# Recognition of a Copper Chaperone by a Nanobody

Target, a copper chaperone from Eubacteriales: MKEIIMELEDLSCPVCAQKVNDALKNVAGVENVDVSFNTGRAKVKFDPDRQSQDEIKKLVEKLGYGVKSIK

Starting nanobody, numbered sequentially rather than by an antibody scheme: QVQLQESGGGLVQAGGSLRLSCAASGNDLIISRMGWYRQAPGKERELVASITSGGRPEYADSVKGRFTISRDNAKNTVYLQMNSLKPEDTAVYYCAATVLIFPSDSGRPYPETIYWGQGTQVTVSS

Computed backbone of the complex, before any changes:
């Protein structure tokens, strides 16, 4: 399992964070998701054999949120 | 399975304003983008405005500065404020929602499906 923290742009409300969380939970190979409105961070634990960091980033961007950095 | 409920159309004089609303409903609904397209008689359907779940808007050049799109993510609702209306804005306005579909064990593509409303008539008289 691999874990990443994405710094998000424009995560401006708790409902917005929840919707990002719900979307990420539907991704195959993703085990845990924690999206924090207060910090603007999305913490994602996933199986690198089933999913990639780049595809997770693409989903977030498709929802309209910028990804400043990934740790 | 996804339903779009449009409201707010009608007849208005040139220079007037209208506000369109569209609410999406459905099970397990992950919307990436909502917006409005319009179709005048004898013309192709064209994008008017759309907005991502994150709030990033797009506008057709013909409506920039006059129309404003906004969303309420808690209600899966998009609004189009139409100001300074012109006779050429006359059309049927269709709400559209782009929905992400997650196949049960796929994990790669996020197929997008566009759902359309029934349309609401906007008529701008001179």
């Amino acid at each position: 399992m691999k874990e990443i923290i994405m710094e998000l742009e424009d995560l401006s409300c708790p409902v917005c964070a929840q919707k990002v969380n719900d979307a990420l939970k539907n991704v195959a190979g993703v085990e845990n998701v924690d999206v924090s409105f207060n910090t603007g961070r999305a913490k994602v634990k996933f199986d690198p054999d089933r999913q990639s960091q780049d595809e997770i980033k693409k989903l977030v961007e498709k929802l309209g949120y910028g990804v400043k950095s990934i740790k | 399975q996804v339903q779009l409920q449009e409201s707010g159309g009608g007849l208005v004089q040139a220079g007037g304003s209208l506000r369109l609303s569209c609410a999406a409903s459905g099970n397990d609904l992950i919307i990436s983008r909502m917006g409005w397209y319009r179709q005048a008689p004898g013309k192709e359907r064209e994008l008017v405005a759309s907005i991502t779940s994150g709030g990033r808007p797009e506008y057709a050049d013909s409506v920039k500065g006059r129309f404003t799109i906004s969303r309420d993510n808690a209600k899966n609702t998009v609004y189009l404020q139409m100001n300074s209306l012109k006779p050429e804005d006359t059309a049927v306005y269709y709400c559209a929602a782009t929905v992400l579909i997650f196949p049960s064990d796929s994990g790669r593509p996020y197929p997008e499906t566009i759902y359309w409303g029934q349309g609401t008539q906007v008529t701008v008289s001179s």

All structures and binding outcomes described here were computed, not measured.

## Gly54→Val/Leu100→Trp

Gly54→Val/Leu100→Trp was predicted to impair binding severely. In the starting nanobody, Gly54 of CDR2 made a backbone hydrogen bond with target Leu63, and Leu100 of CDR3 lay against target Lys62. The variant could not be placed reliably on the target. Either larger side chain may have crowded the interface, and the starting design remained the current lead.

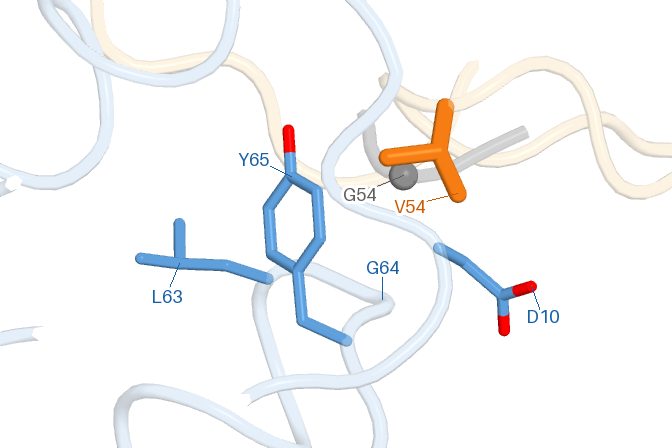
Gly54→Val near target Asp10, Leu63, Gly64 and Tyr65, with the old side chain gray, the new one orange and target residues blue. Each close-up shows one of several predicted models, with close polar atoms joined by dashes; only those that persist from model to model count as bonds in the text.

## Ser53→Leu/Pro109→Ala

With Ser53→Leu/Pro109→Ala, the modelled interaction got stronger. CDR2 position 53 lost a hydrogen bond to target Tyr65 but kept its backbone bond with Leu63, and the leucine now packed against target Lys19, Leu63 and Tyr65. In CDR3, Ala109 grazed target Glu55, whereas proline had made no lasting contact. Added nonpolar packing was a plausible cause, though neither mutation was tested alone. Both were carried forward.

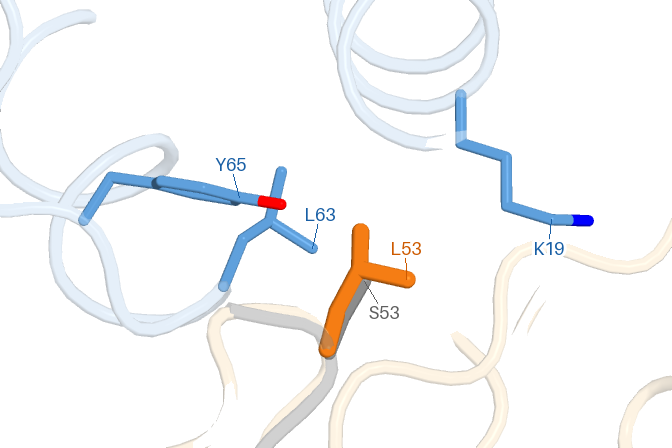
Ser53→Leu with target Lys19, Leu63 and Tyr65.

## Gly54→Ala/Ser104→Lys

Gly54→Ala/Ser104→Lys brought a predicted gain and became the current lead. Ala54 preserved the backbone bond with target Leu63 and added packing against Gly64 and Tyr65. In CDR3, Lys104 gave up serine's faint contacts with target Ala28 and Arg50.

Elsewhere, binder Arg56 formed salt bridges with target Glu9 and Asp10, and binder Arg108 met target Glu55. Binder Asn73 lost its packing on target Lys19, and binder Glu112 its salt bridge to Lys62. A closer fit of CDR2 may have outweighed these losses.

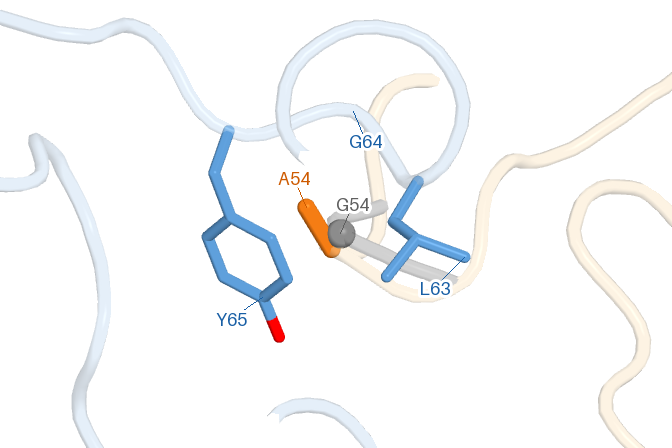
Gly54→Ala beside target Leu63, Gly64 and Tyr65.

## Lys104→Ala/Tyr110→Phe

The CDR3 pair Lys104→Ala/Tyr110→Phe was computed to be favorable and was retained. Lacking the hydroxyl, Phe110 lost a hydrogen bond to target Gln51, but it still packed against Val27, Glu55 and Leu59 and kept a backbone hydrogen bond to Lys62. Ala104 restored light contact with target Ala28 and Arg50. Binder Arg108 lost its packing on target Glu55, while binder Ser106 and Gly107 engaged Arg50 through packing and a backbone bond, respectively. The benefit may therefore have come from how the loop settled.

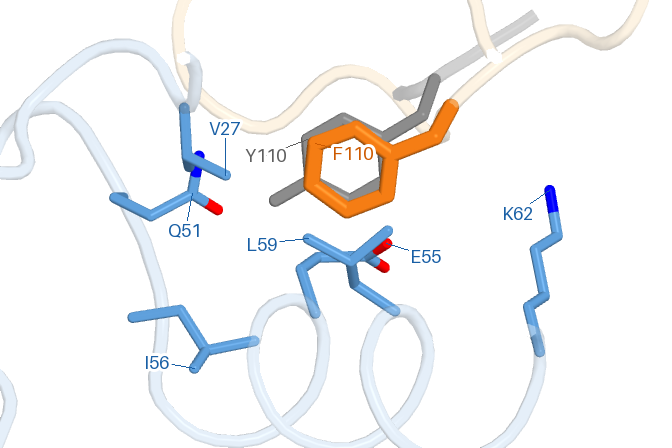
Tyr110→Phe among target Val27, Gln51, Glu55, Leu59 and Lys62.

## Arg56→Ser/Leu100→Arg

A large predicted loss followed Arg56→Ser/Leu100→Arg. In the current lead, Arg56 of CDR2 paired with target Glu9 and Asp10 and bonded to the backbone of Gly64, while binder Leu100 brushed target Leu59, Lys62 and Leu63. No dependable complex emerged. Serine could not replace the salt bridges, and Arg100 would have brought positive charge toward leucines and a lysine, so either could have been responsible.

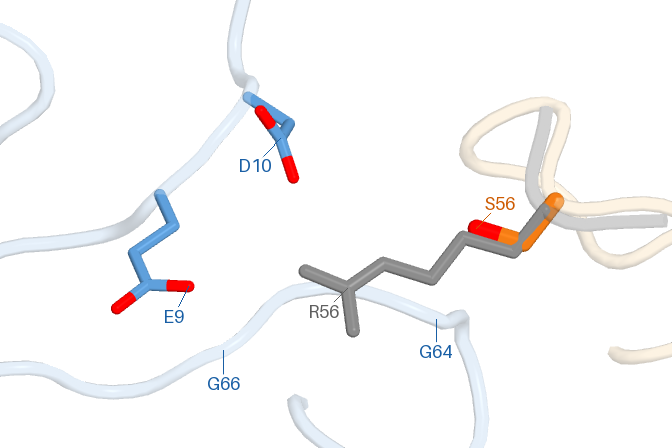
Arg56→Ser with target Glu9, Asp10, Gly64 and Gly66.

## Ala54→Leu/Leu100→Val

Ala54→Leu/Leu100→Val was predicted to diminish binding sharply, leaving no well-defined binding mode. Ala54 had sat against target Leu63, Gly64 and Tyr65, where leucine may not have fitted. Valine, meanwhile, shortened a side chain that had only just reached the target helix bearing Leu59 and Lys62. The two effects could not be separated.

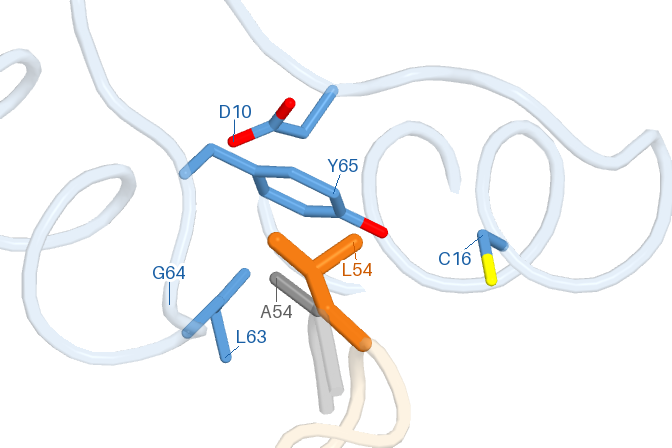
Ala54→Leu near target Asp10, Cys16, Leu63, Gly64 and Tyr65.

## Thr52→Val/Thr113→Pro

Thr52→Val/Thr113→Pro left predicted binding essentially unchanged, and the current lead stood. In CDR2, valine rested on target Gly64 as the similarly shaped threonine had, suggesting that the hydroxyl was dispensable. CDR3 position 113 had no stable target contact before or after.

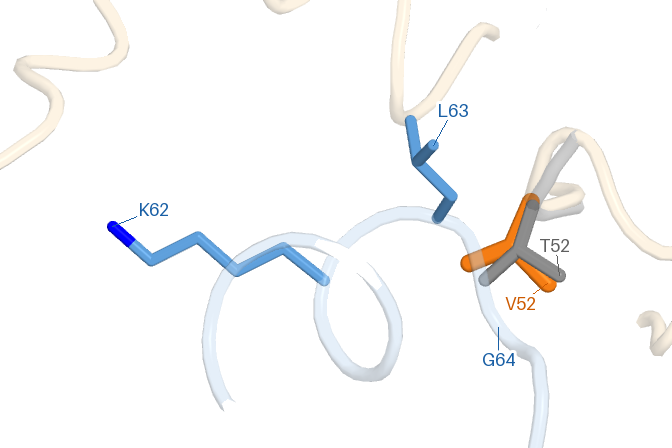
Thr52→Val beside target Lys62, Leu63 and Gly64.

## Phe102→Trp/Ala109→Gln

The modelled interaction got weaker with Phe102→Trp/Ala109→Gln, and the pair was dropped. Phe102 of CDR3 had spanned target Ala23, Asn26, Val27 and Leu59, but tryptophan kept only Ala23 and Asn26. Gln109, like alanine, merely skimmed target Glu55. The loop also lost contacts with target Arg50 and a backbone hydrogen bond to Lys62, although a salt bridge to that lysine returned. The larger ring may have fitted poorly between the target's helices.

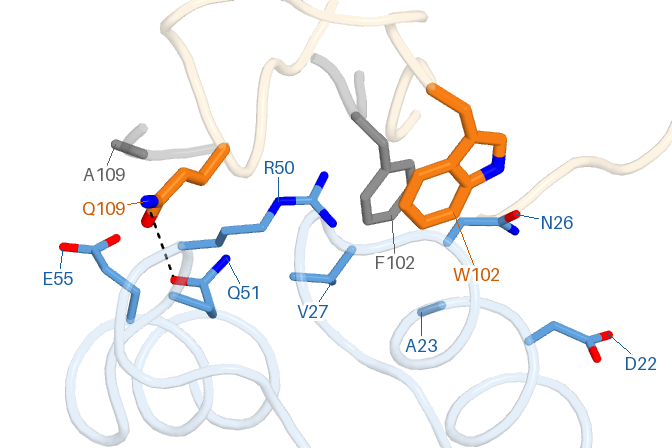
Phe102→Trp/Ala109→Gln with target Ala23, Asn26, Val27, Arg50 and Glu55.

## Asp28→Gly/Pro111→Thr

Asp28→Gly/Pro111→Thr was predicted to improve binding and became the current lead. Neither position, in CDR1 and CDR3 respectively, contacted the target steadily before or after. However, binder Ser32 gained packing on target Lys62, and binder Ala104 and Gly107 gained backbone hydrogen bonds to target Arg50 and Gln51. Binder Phe110 lost its packing on target Val27 and its bond to Lys62. Adding glycine and removing proline both loosen a backbone, so the effect was probably indirect.

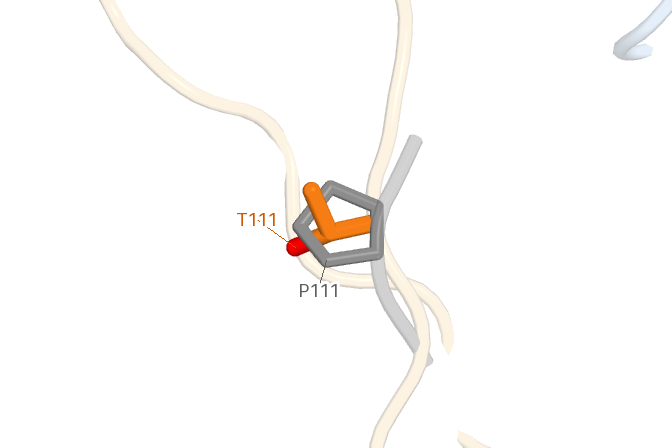
Pro111→Thr, with no target residue near enough to be drawn.

## Arg108→Pro/Thr113→Arg

Arg108→Pro/Thr113→Arg was computed to be neutral and was not adopted. At CDR3 position 108, proline touched target Gln51 and Glu55 as lightly as arginine had, and binder residue 113 still had no steady partner. Binder Gly107 lost its hydrogen bonds to target Arg50 and Gln51 at no evident cost.

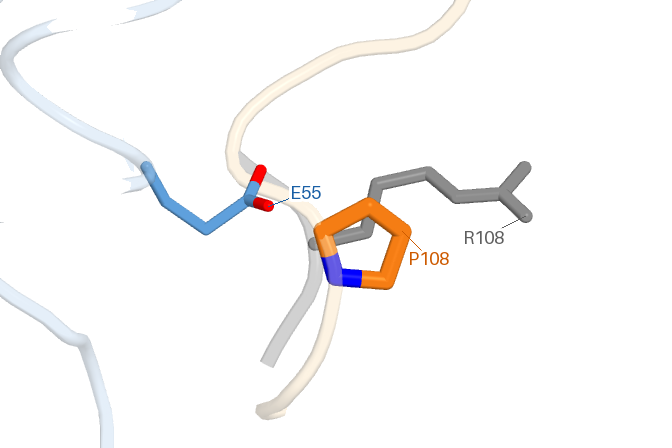
Arg108→Pro near target Glu55.

## Asp105→Gly/Arg108→Pro

Neither a gain nor a loss was predicted for Asp105→Gly/Arg108→Pro. Both CDR3 positions remained peripheral, with Gly105 grazing target Ala28 and Pro108 grazing Glu55. Binder Ala104, Ser106 and Gly107 lost interactions with target Arg50, which suggested that these contributed little.

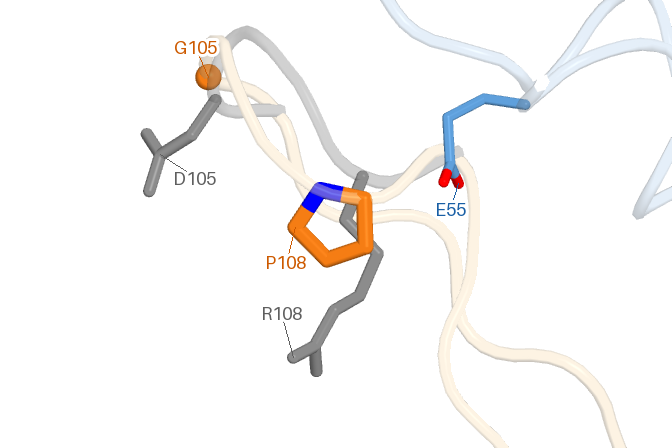
Asp105→Gly/Arg108→Pro with target Glu55.

## Thr52→Val/Arg108→Pro

The modelled interaction held steady with Thr52→Val/Arg108→Pro. Val52 kept the packing on target Gly64, and Pro108 only skirted Glu55. Binder Arg56 lost its salt bridge to target Glu9, and binder Gly107 its bonds to Arg50 and Gln51, so none of these appeared essential. The current lead was kept.

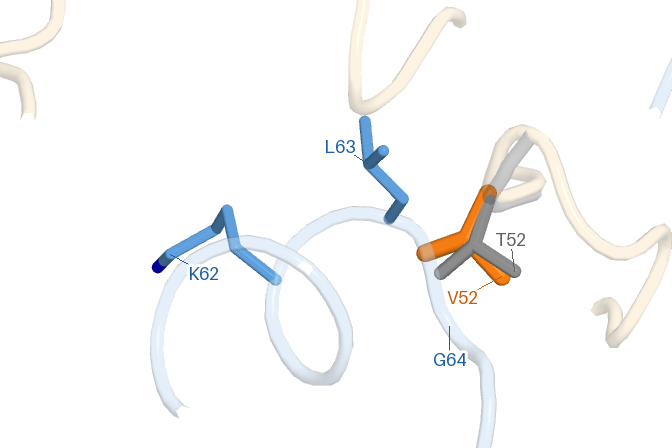
Thr52→Val with target Lys62, Leu63 and Gly64.

## Arg108→Glu/Phe110→Val

Arg108→Glu/Phe110→Val was computed to be unfavorable. Phe110 had covered target Lys58, Leu59 and Lys62, whereas valine scarcely reached the latter two. Glu108 lost arginine's light contacts with target Gln51 and Glu55. Reduced packing was a likely cause, although repulsion between the new glutamate and target Glu55 could have contributed.

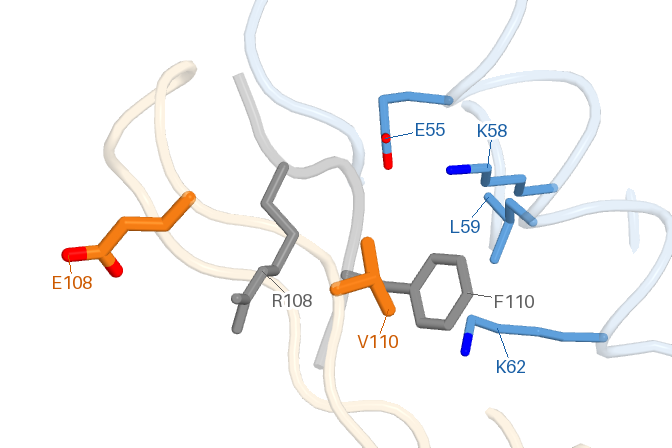
Arg108→Glu/Phe110→Val beside target Glu55, Lys58, Leu59 and Lys62.

## Gly107→Arg/Phe110→Tyr

Gly107→Arg/Phe110→Tyr made little difference to predicted binding and was not retained. Arg107 exchanged glycine's bonds with target Arg50 and Gln51 for one to the backbone of Asp49. Tyr110 still lay against target Leu59 and Lys62, though no longer Lys58. Either aromatic ring seemed able to serve here.

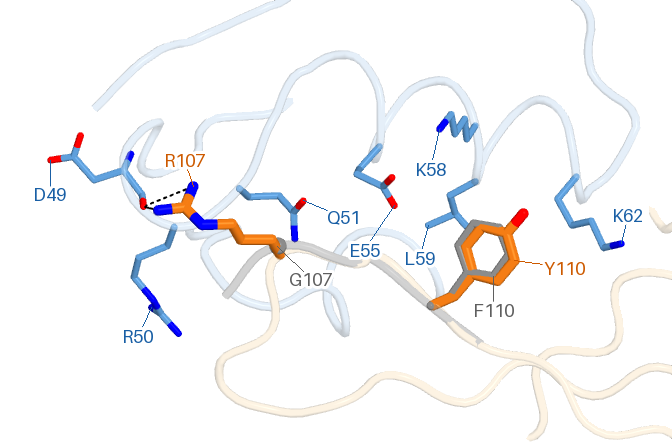
Gly107→Arg/Phe110→Tyr with target Asp49, Arg50, Gln51, Leu59 and Lys62.

## Leu100→Arg/Ser106→Glu

For Leu100→Arg/Ser106→Glu, the predicted loss was large, and no trustworthy arrangement of the complex was found. Leu100 had lightly touched target Leu59, Lys62 and Leu63, and Ser106 had leaned on target Arg50. Since the Ser106 contact had been lost harmlessly before, charge at position 100 was the likelier cause, though an effect of Glu106 could not be excluded.

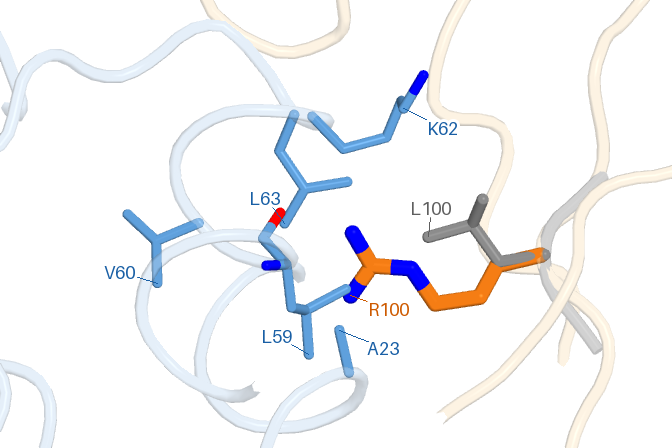
Leu100→Arg, overlaid on the earlier design's pose, near target Ala23, Leu59, Lys62 and Leu63.

## Ile30→Thr/Phe110→Leu

Ile30→Thr/Phe110→Leu made the modelled interaction much weaker. In CDR1, Thr30 kept isoleucine's contact with target Ala23 but lost Asp22. Leu110 retained target Lys58 and Lys62 and gained a backbone hydrogen bond to Glu55, but no longer packed against Leu59. Binder Phe102 also traded target Ala23 and Asn26 for Glu55. Shrinking two hydrophobic side chains may have shifted the nanobody across the helices.

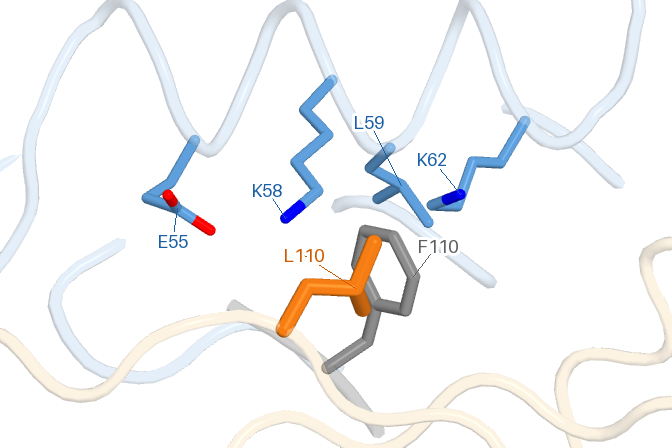
Phe110→Leu beside target Glu55, Lys58, Leu59 and Lys62.

## The final design and what the target favors

The best design was the variant that introduced Asp28→Gly/Pro111→Thr. Relative to the start, it carried Asp28→Gly/Ser53→Leu/Gly54→Ala/Ser104→Ala/Pro109→Ala/Tyr110→Phe/Pro111→Thr, with a large predicted gain and a confidently modelled interface.

Final sequence: QVQLQESGGGLVQAGGSLRLSCAASGNGLIISRMGWYRQAPGKERELVASITLAGRPEYADSVKGRFTISRDNAKNTVYLQMNSLKPEDTAVYYCAATVLIFPADSGRAFTETIYWGQGTQVTVSS

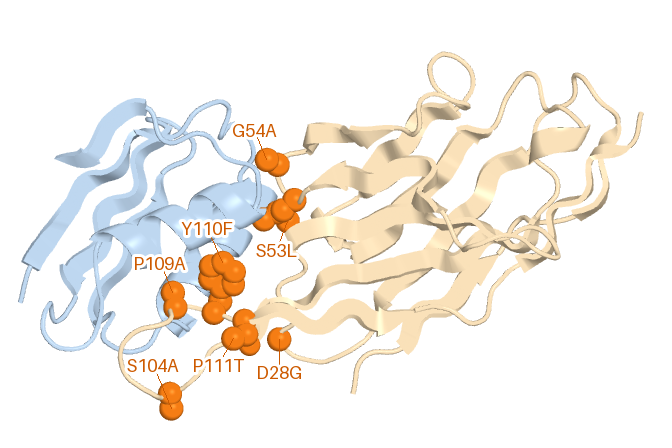
The final complex, with the target pale blue, the binder pale orange and side chains that differ from the start as orange spheres.

The predictions favored hydrophobic coverage of the target's helices. Binder Phe102 lay across target Ala23, Asn26, Val27 and Leu59, phenylalanine or tyrosine at 110 covered target Leu59 and Lys62, and binder Ile30 met target Asp22 and Ala23. In CDR2, they favored leucine at 53 and alanine at 54, both backbone-bonded to target Leu63, with threonine or valine at 52 and Arg56 facing the target's acidic loop. Binder positions 105, 107, 108 and 113 tolerated some change, and contacts with target Arg50 seemed optional.

The predictions argued against tryptophan at 102, aliphatic residues at 110, threonine at 30, serine at 56 and bulk at 54, although each was tested alongside another mutation. Those last two warnings were the least certain, because the variants also replaced Leu100. Every variant lacking that leucine suffered a large predicted loss, so it appeared worth preserving despite its slight contacts.